Shaping a minibinder against a lasso peptide biosynthesis B2 protein

This site on the lasso peptide biosynthesis B2 protein of Rathayibacter iranicus poses a mixed chemical problem. Aromatic and aliphatic side chains lie along its strands and loops, beside prolines, acidic residues and polar backbone groups. A binder has to cover the greasy parts without leaving polar groups buried and unpaired. All structures and binding outcomes described here are computed, not measured.

Target sequence: MQHRSYPFFGLDARDAIAAARVISWLPPDRMQLLMRGISRGARPATIAQTQKARDIVCAPSRRCAGQGCVQRSIAVVVLCRMRSSSPNWRTGFGTEPFIAHAWVEADGQPVGEPEAVARYFVAHAVDVDLLSSRLA

Starting binder, 93 residues: EKEIEFKSGNKSARIRLEKAKDDPDKAKVTIEVPGTSVEFEIPEDVANSAFDKVKKLYEEQKPKDSKDSWKAFKKFLFYFVLMIMQHYNEFFQ

This is the structural model for those sequences.
Amino acid sequence: MQHRSYPFFGLDARDAIAAARVISWLPPDRMQLLMRGISRGARPATIAQTQKARDIVCAPSRRCAGQGCVQRSIAVVVLCRMRSSSPNWRTGFGTEPFIAHAWVEADGQPVGEPEAVARYFVAHAVDVDLLSSRLA
Amino acid sequence: EKEIEFKSGNKSARIRLEKAKDDPDKAKVTIEVPGTSVEFEIPEDVANSAFDKVKKLYEEQKPKDSKDSWKAFKKFLFYFVLMIMQHYNEFFQ
């Protein structure tokens, strides 16, 4: 049962990976604005949703599976957003040794990361805000 | 030789750039935050470009009485770290 995949999910993954590649090259102020905009109105993603999205973007993309942490984290946010959720997005660094890193969190936990990442200094955070548009 | 210092109350943080001792084409970067610090070396042109952009933004937006410079520090740290990640891939995971 754990090997089921969506056919449309494969197209969504490719689109999320491509969008994340473009976003990962933007200047920081534009990247910040886009990441805040992407998460707007989304429900907070669960750990399971976030981990699944991470697995899906890492399967077809060597960069997302490897050293492309900025692209990977953005692709996870984009893919979750296509399903009306979003994890929290983080950038920061470890200090022993210095390691600059980007990752996603759900329920206050880094998802799919080594345990040390939980102790990294957080330089920037984009949190999911549910924007309430009450028309009723 | 270049430095930006952020103070808020009894907290301070610093980004410092120096020439590397053993490599004339590299700069030593020091980032200090409360409770920790880190030093690393990157190409001097990358370091200078990132530092100068952040310094310019800091000087244009510097709080007058530095009552709340911590928020400004984290913003500029984000810009600095991200620009390094975008231009110097030894620090990507």

At the start, the binder's strands 3 and 4 lie against target Phe93, Thr95, Phe98 and Phe121, while its helix 2 covers a surface that includes target Pro28, Val70, Ala100 and Ala123. Each step edits the running best and is compared with it. Edited residues always belong to the binder.

Step 1. Thr36 to His and Val38 to Thr, both on strand 4: predicted binding is improved. Thr36 only grazes target Thr95, whereas His36 rests against target Thr95 and Phe121 and hydrogen-bonds to the backbone of target Arg119. Thr38, similar in shape to valine, keeps its contacts with target Phe93, Thr95 and Phe98 and adds a hydrogen bond to the Thr95 backbone. Either new bond could contribute, and both edits are kept.

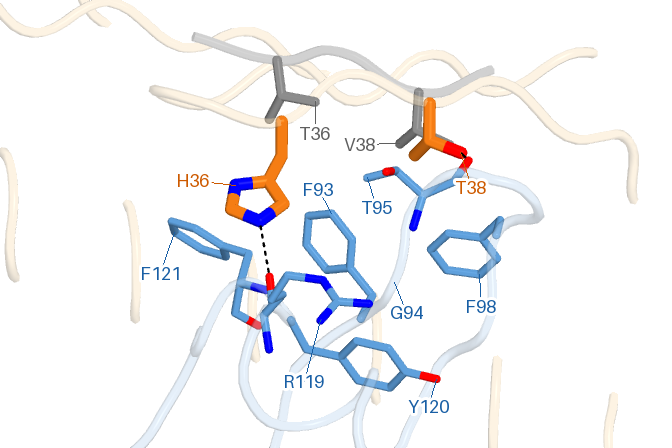
Val38 to Thr and Thr36 to His near target Thr95, Phe98, Arg119 and Phe121, with old side chains gray, new ones orange and target residues blue. Each close-up shows one of several predicted models, with close polar atoms joined by dashes; some don't hold up in repeat predictions, and the text doesn't count them.

Step 2. Val33 to Ala on strand 3, with Leu82 to Val on helix 2, is predicted to be neutral. Ala33 still meets target Phe121, and Val82 keeps target Pro28 and Met31 but no longer reaches Val70. Binder His36 loses its backbone hydrogen bond while binder Lys74 gains one to target Val122, so the changes may cancel. Neither edit is carried forward.

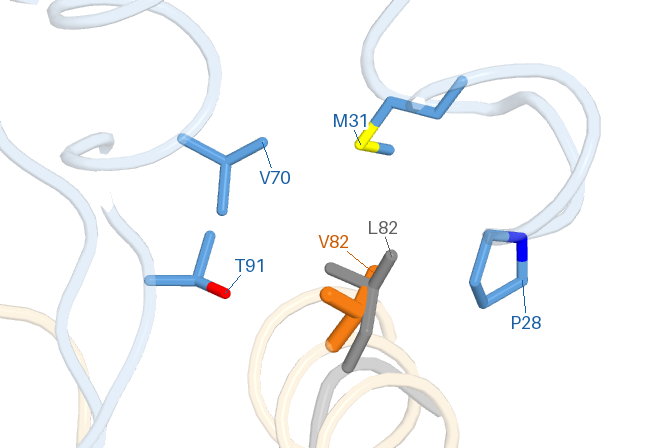
Leu82 to Val beside target Pro28, Met31, Val70 and Thr91.

Step 3. With His36 to Lys on strand 4 and Val81 to Met on helix 2, predicted binding is improved. The binder shifts on the target. Lys36 lies along target Thr95 and Phe98, giving up the histidine's contacts with Phe121 and Arg119. Met81 retains valine's partners, target Phe93 and Ala100, and also reaches Phe98 and Ile99. A longer, flexible side chain plausibly fills this hydrophobic patch better, though the edits cannot be separated. Both join the running best.

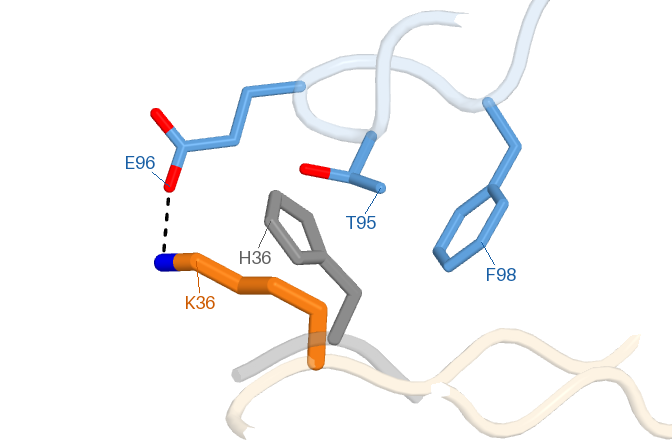
His36 to Lys near target Thr95, Glu96 and Phe98, with the old binder laid onto the new pose.

Step 4. Ile31 to Leu on strand 3, paired with Phe91 to Leu on helix 2, is predicted to be beneficial. Residue 31 touches target Phe98 in both forms, and residue 91 has no lasting target contact in either. Nearby binder Val33 gains target Phe93 and Phe121, which suggests that the strand sits better against the aromatic patch. Both leucines stay.

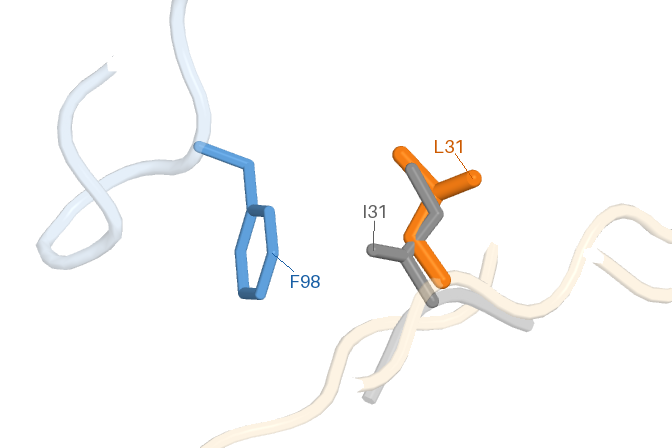
Ile31 to Leu next to target Phe98.

Step 5. Lys2 to Arg, Trp70 to Leu and Lys74 to Ala: predicted binding is reduced. Residue 2, on strand 1, stays out of the interface. On helix 2, Trp70 and Lys74 both lean on target Phe121, and neither replacement does, although Ala74 keeps target Phe93 and Ala123. Uncovering that ring is a likely cost, and binder Gln61 also loses a hydrogen bond to target Asp29. The edits are dropped.

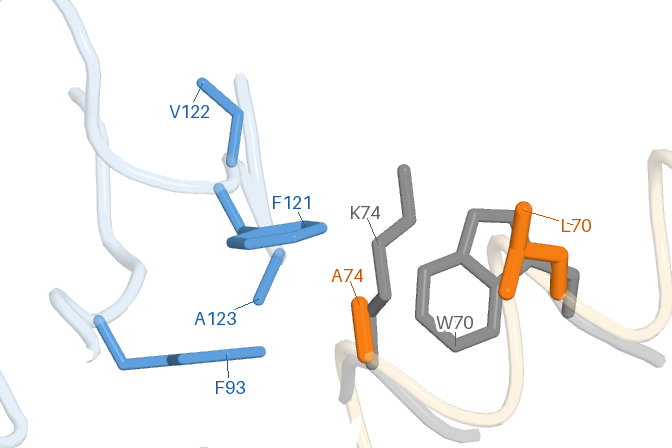
Lys74 to Ala and Trp70 to Leu with target Phe93, Phe121, Val122 and Ala123.

Step 6. Combining Lys36 to Arg, Lys74 to Met and Phe78 to Leu is predicted to be strongly deleterious. No reliable bound arrangement emerges, so only the old contacts offer clues. Phe78, on helix 2, nestles among target Pro28, Thr91, Gly92, Ala100, Ala123 and His124. Leucine may be too small for that space, but the other edits also replace interface residues and could share the blame. The running best stands.

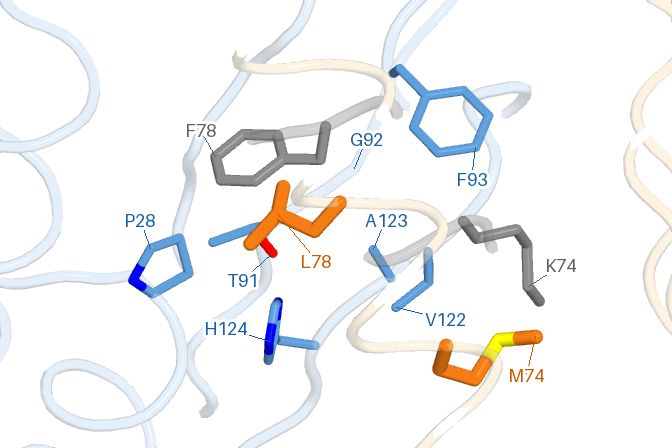
Phe78 to Leu and Lys74 to Met among target Pro28, Thr91, Phe93, Ala123 and His124.

Step 7. After Lys36 to Tyr, Ser37 to Val and Lys74 to Phe, predicted binding is greatly reduced. In the running best, Lys36 runs along target Thr95, Glu96 and Phe98, Ser37 brushes target Phe98, and Lys74 spans target Phe93, Phe121 and Ala123. Rigid rings may fit poorly where flexible lysines lie, but the variant cannot be placed on the target with confidence, so this remains a guess. Nothing is kept.

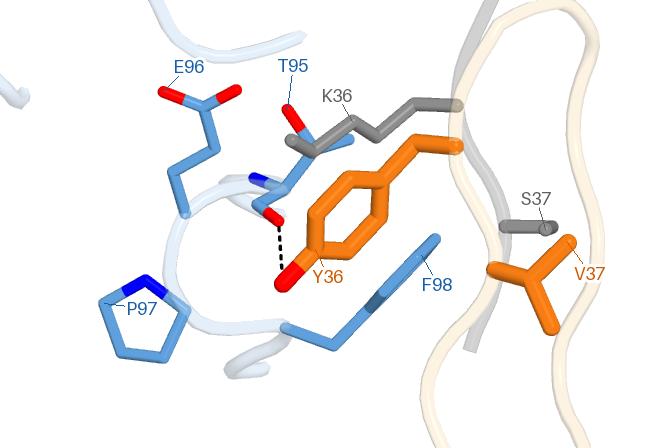
Lys36 to Tyr and Ser37 to Val along target Thr95, Glu96, Pro97 and Phe98.

Step 8. Leu77 to Phe and Asn89 to Ser, both on helix 2, are together predicted to be deleterious. Phe77 keeps leucine's contact with target Phe93 and adds Phe98, while residue 89 only skims target Gln67 either way. However, binder Val33 loses target Phe93 and Phe121, and binder Lys75 loses target Ala123. The bulkier ring may win its contact by displacing its neighbors. The pair is set aside.

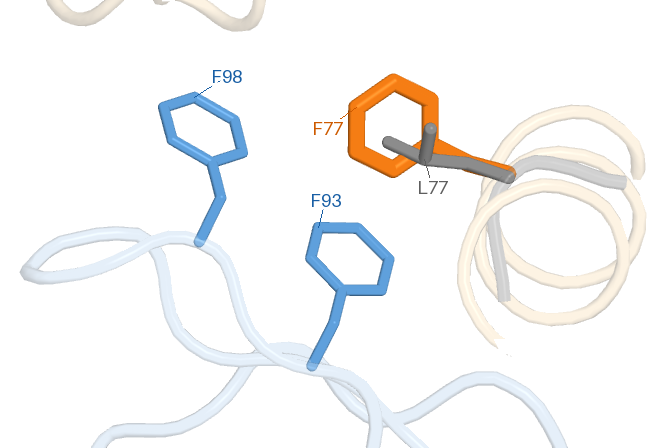
Leu77 to Phe beside target Phe93 and Phe98.

Step 9. Lys36 to Gln and Tyr79 to His: predicted binding is sharply reduced. Gln36 keeps target Thr95 but loses Glu96 and Phe98. On helix 2, Tyr79 covers target Pro27 and Pro28, whereas His79 meets only Pro28. Aromatic faces stack well on proline, so the smaller ring may hurt, as may removing a positive charge near target Glu96. Both edits are discarded.

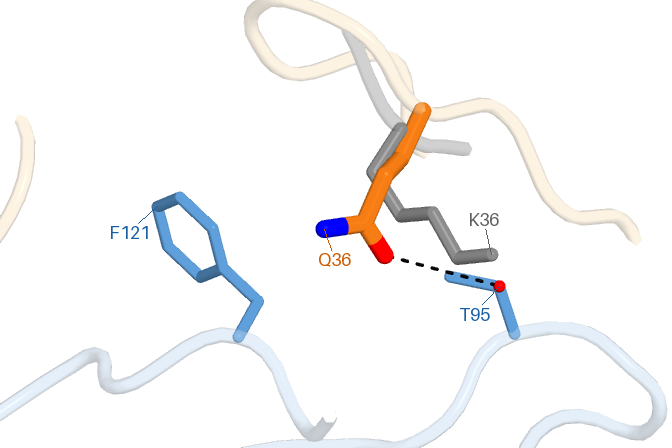
Lys36 to Gln near target Thr95 and Phe121, with the old binder laid onto the new pose.

Step 10. The set of Pro63 to Ala, Leu77 to Met and Met85 to Gln is predicted to be beneficial. Residue 63, on helix 1, makes no stable target contact, and residue 77 stays against target Phe93. On helix 2, Met85 simply touches target Ala100, while Gln85 also reaches Ile99 and hydrogen-bonds to the Ala100 backbone. Binder Lys75 gains a salt bridge with target Asp29, which loses its bond to binder Gln61. The new polar pairings are a plausible cause, though no edit is isolated. All three are carried forward.

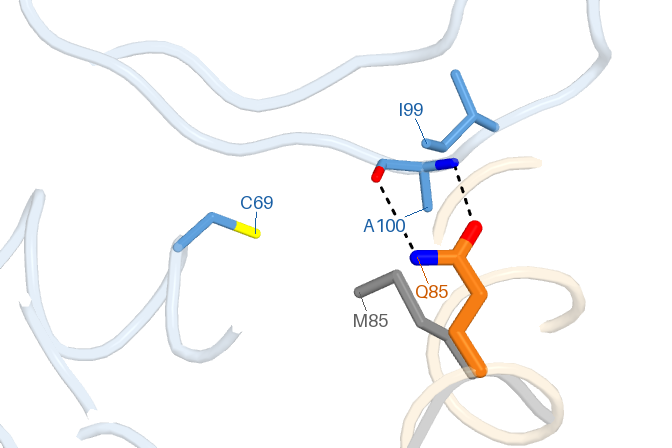
Met85 to Gln with target Cys69, Ile99 and Ala100.

Step 11. With Lys71 to Glu, Lys74 to Ala and Leu82 to His, all on helix 2, predicted binding is greatly reduced. Residue 71 has no persistent target partner. Ala74 retains only target Ala123, losing Phe93, Phe121 and the hydrogen bond that lysine now makes to the Val122 backbone. Leu82 sits against target Val70, but His82 merely grazes it and target Ser24. Binder Lys75 also loses its salt bridge, so the damage may have several sources. The running best is retained.

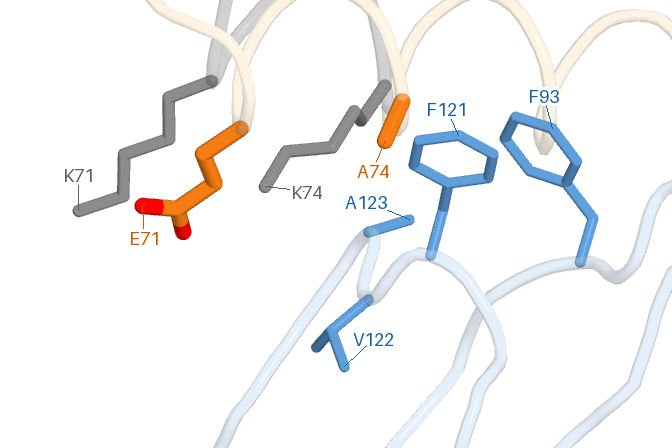
Lys74 to Ala and Lys71 to Glu with target Phe93, Phe121, Val122 and Ala123.

Step 12. Lys11 to Asn plus Lys74 to Ala is predicted to be deleterious. Residue 11, on strand 2, is outside the interface before and after, making position 74 the likelier cause. Alanine again gives up target Phe93, Phe121 and the Val122 backbone bond. Lysine seems to do two jobs here, with its carbon chain covering the rings and its amino group donating a hydrogen bond. Neither edit stays.

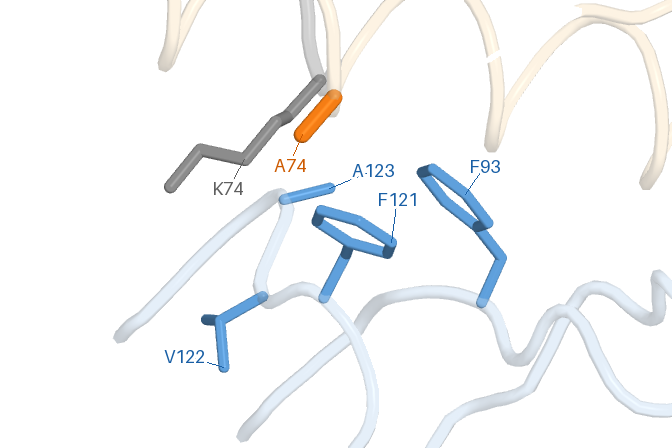
Lys74 to Ala beside target Phe93, Phe121, Val122 and Ala123.

Step 13. Lys11 to Asn, Lys74 to Ala and Leu82 to His: predicted binding is strongly reduced. Ala74 loses the same contacts as in step 12, and the two variants differ only by His82, which points to the histidine as the added cost. It still touches target Val70, so the trouble may be a polar ring on a surface better suited to leucine or valine. The variant is dropped.

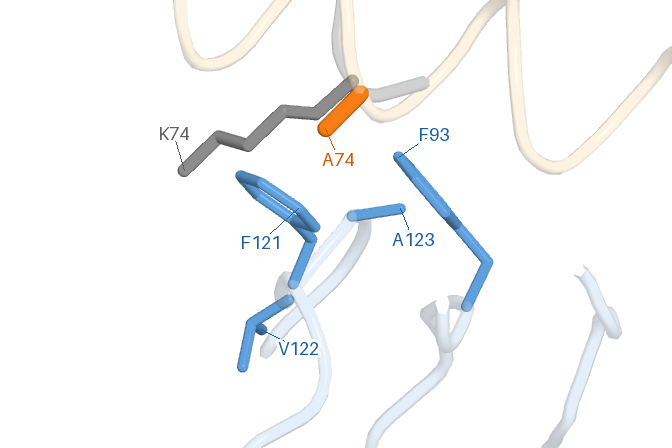
Lys74 to Ala shown with target Phe93, Phe121, Val122 and Ala123.

Step 14. Lys36 to Asp, together with Met81 to Phe, is predicted to be highly deleterious. Asp36 lets go of target Thr95 and Phe98, perhaps because it is short and shares the charge of nearby target Glu96. Of methionine's partners, target Phe93, Phe98, Ile99 and Ala100, Phe81 keeps only Phe98. Binder Val33 and Tyr79 lose contacts too, as though the stiff ring props the interface apart. Neither edit is adopted.

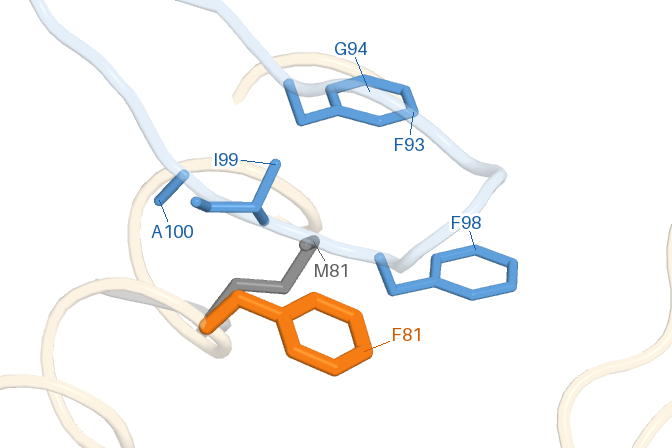
Met81 to Phe among target Phe93, Gly94, Phe98, Ile99 and Ala100.

Step 15. Following Lys36 to Arg and Tyr79 to Met, predicted binding is reduced. Arg36 keeps target Thr95 and Phe98 and adds a salt bridge with Glu96. Met79 holds target Pro28 but loses Pro27, as histidine does in step 9. Losing the tyrosine may outweigh the salt bridge, since exposed ion pairs often contribute little, but arginine's own effect is unknown. The running best is unchanged.

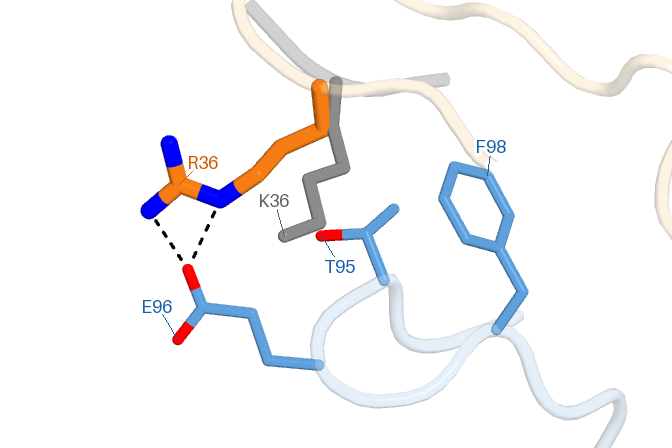
Lys36 to Arg near target Thr95, Glu96 and Phe98.

Step 16. Lys36 to Asn and Met81 to Phe: predicted binding is greatly reduced. Asn36 trades lysine's packing against target Thr95 and Phe98 for a hydrogen bond to the Thr95 backbone. Phe81 meets target Phe98 and Ala100 but misses Phe93 and Ile99. As in step 14, binder Val33 leaves target Phe93 and Phe121, and binder Tyr79 leaves target Pro27. The repetition casts suspicion on Phe81, although both variants also lack Lys36. Both edits are rejected.

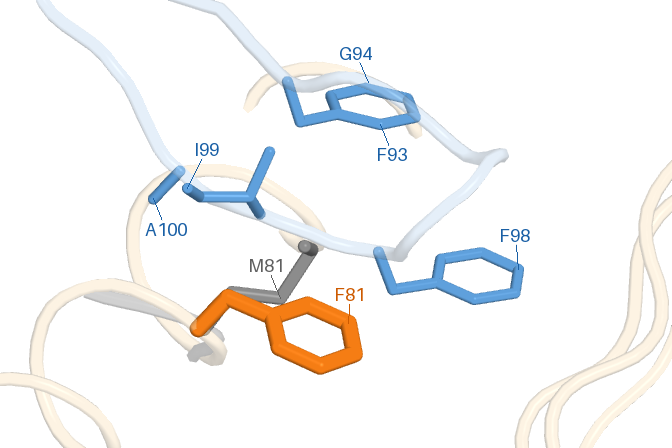
Met81 to Phe beside target Phe93, Phe98, Ile99 and Ala100.

Step 17. Leu31 to Ile with Met77 to Ser is predicted to be strongly deleterious. The two positions still touch target Phe98 and Phe93 respectively, so their own contacts do not explain the result. Elsewhere, binder Lys74 loses its bond to target Val122, and binder Asn89 loses target Gln67. Small, polar serine may cover the aromatic patch poorly, and reversing part of step 4 may add to the cost. Neither edit is kept.

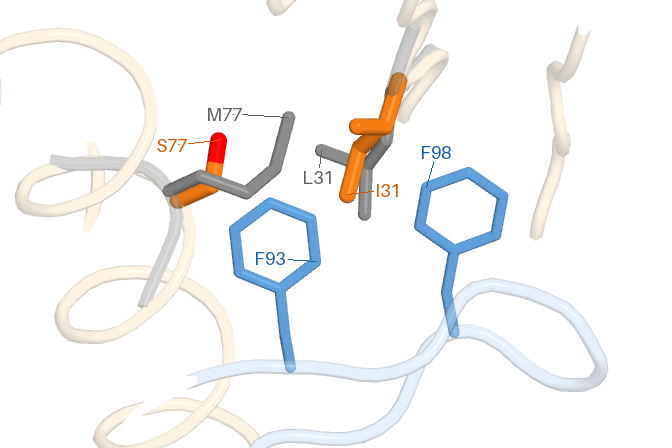
Leu31 to Ile and Met77 to Ser with target Phe93 and Phe98.

The best design overall comes from step 10, and its predicted binding is greatly improved over the start, with a confidently modelled interface. It carries Ile31 to Leu, Thr36 to Lys, Val38 to Thr, Pro63 to Ala, Leu77 to Met, Val81 to Met, Met85 to Gln and Phe91 to Leu.

Final binder: EKEIEFKSGNKSARIRLEKAKDDPDKAKVTLEVPGKSTEFEIPEDVANSAFDKVKKLYEEQKAKDSKDSWKAFKKFMFYFMLMIQQHYNELFQ

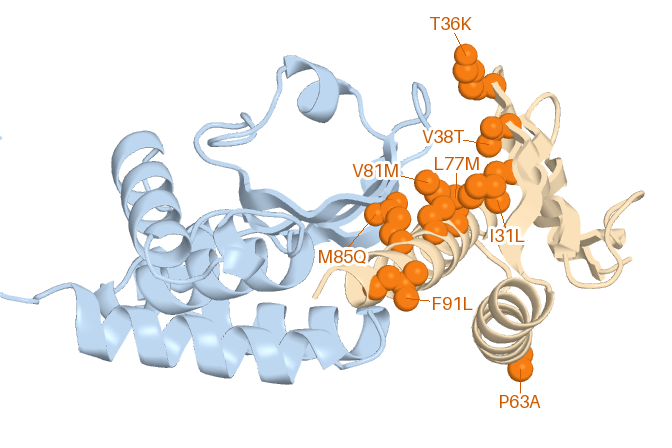
The whole final complex, with the target pale blue, the binder pale orange and side chains that differ from the start as orange spheres.

For this target, the predictions favor aliphatic, adaptable side chains against the aromatic patch of Phe93, Phe98 and Phe121. The binder supplies Leu31 and Val33 from strand 3 and Met77 and Met81 from helix 2. They favor keeping the binder's own rings at Trp70 against target Phe121, Phe78 between target Pro28 and the strands, and Tyr79 over target Pro27 and Pro28.

Around that core, the favored residues combine reach with a polar tip. Binder Lys74 covers target rings and bonds to the Val122 backbone, binder Gln85 bonds to the backbone of target Ala100, binder Lys75 pairs with target Asp29, and binder Lys36 lies along the target loop at Thr95 and Phe98.

On the binder, the predictions argue against alanine at 74, phenylalanine at 77 or 81, serine at 77, histidine at 82, short polar or acidic residues at 36, and smaller replacements for the rings at 70, 78 and 79. Most of these preferences are inferred from grouped edits, so they are firmer for the combinations than for any single position.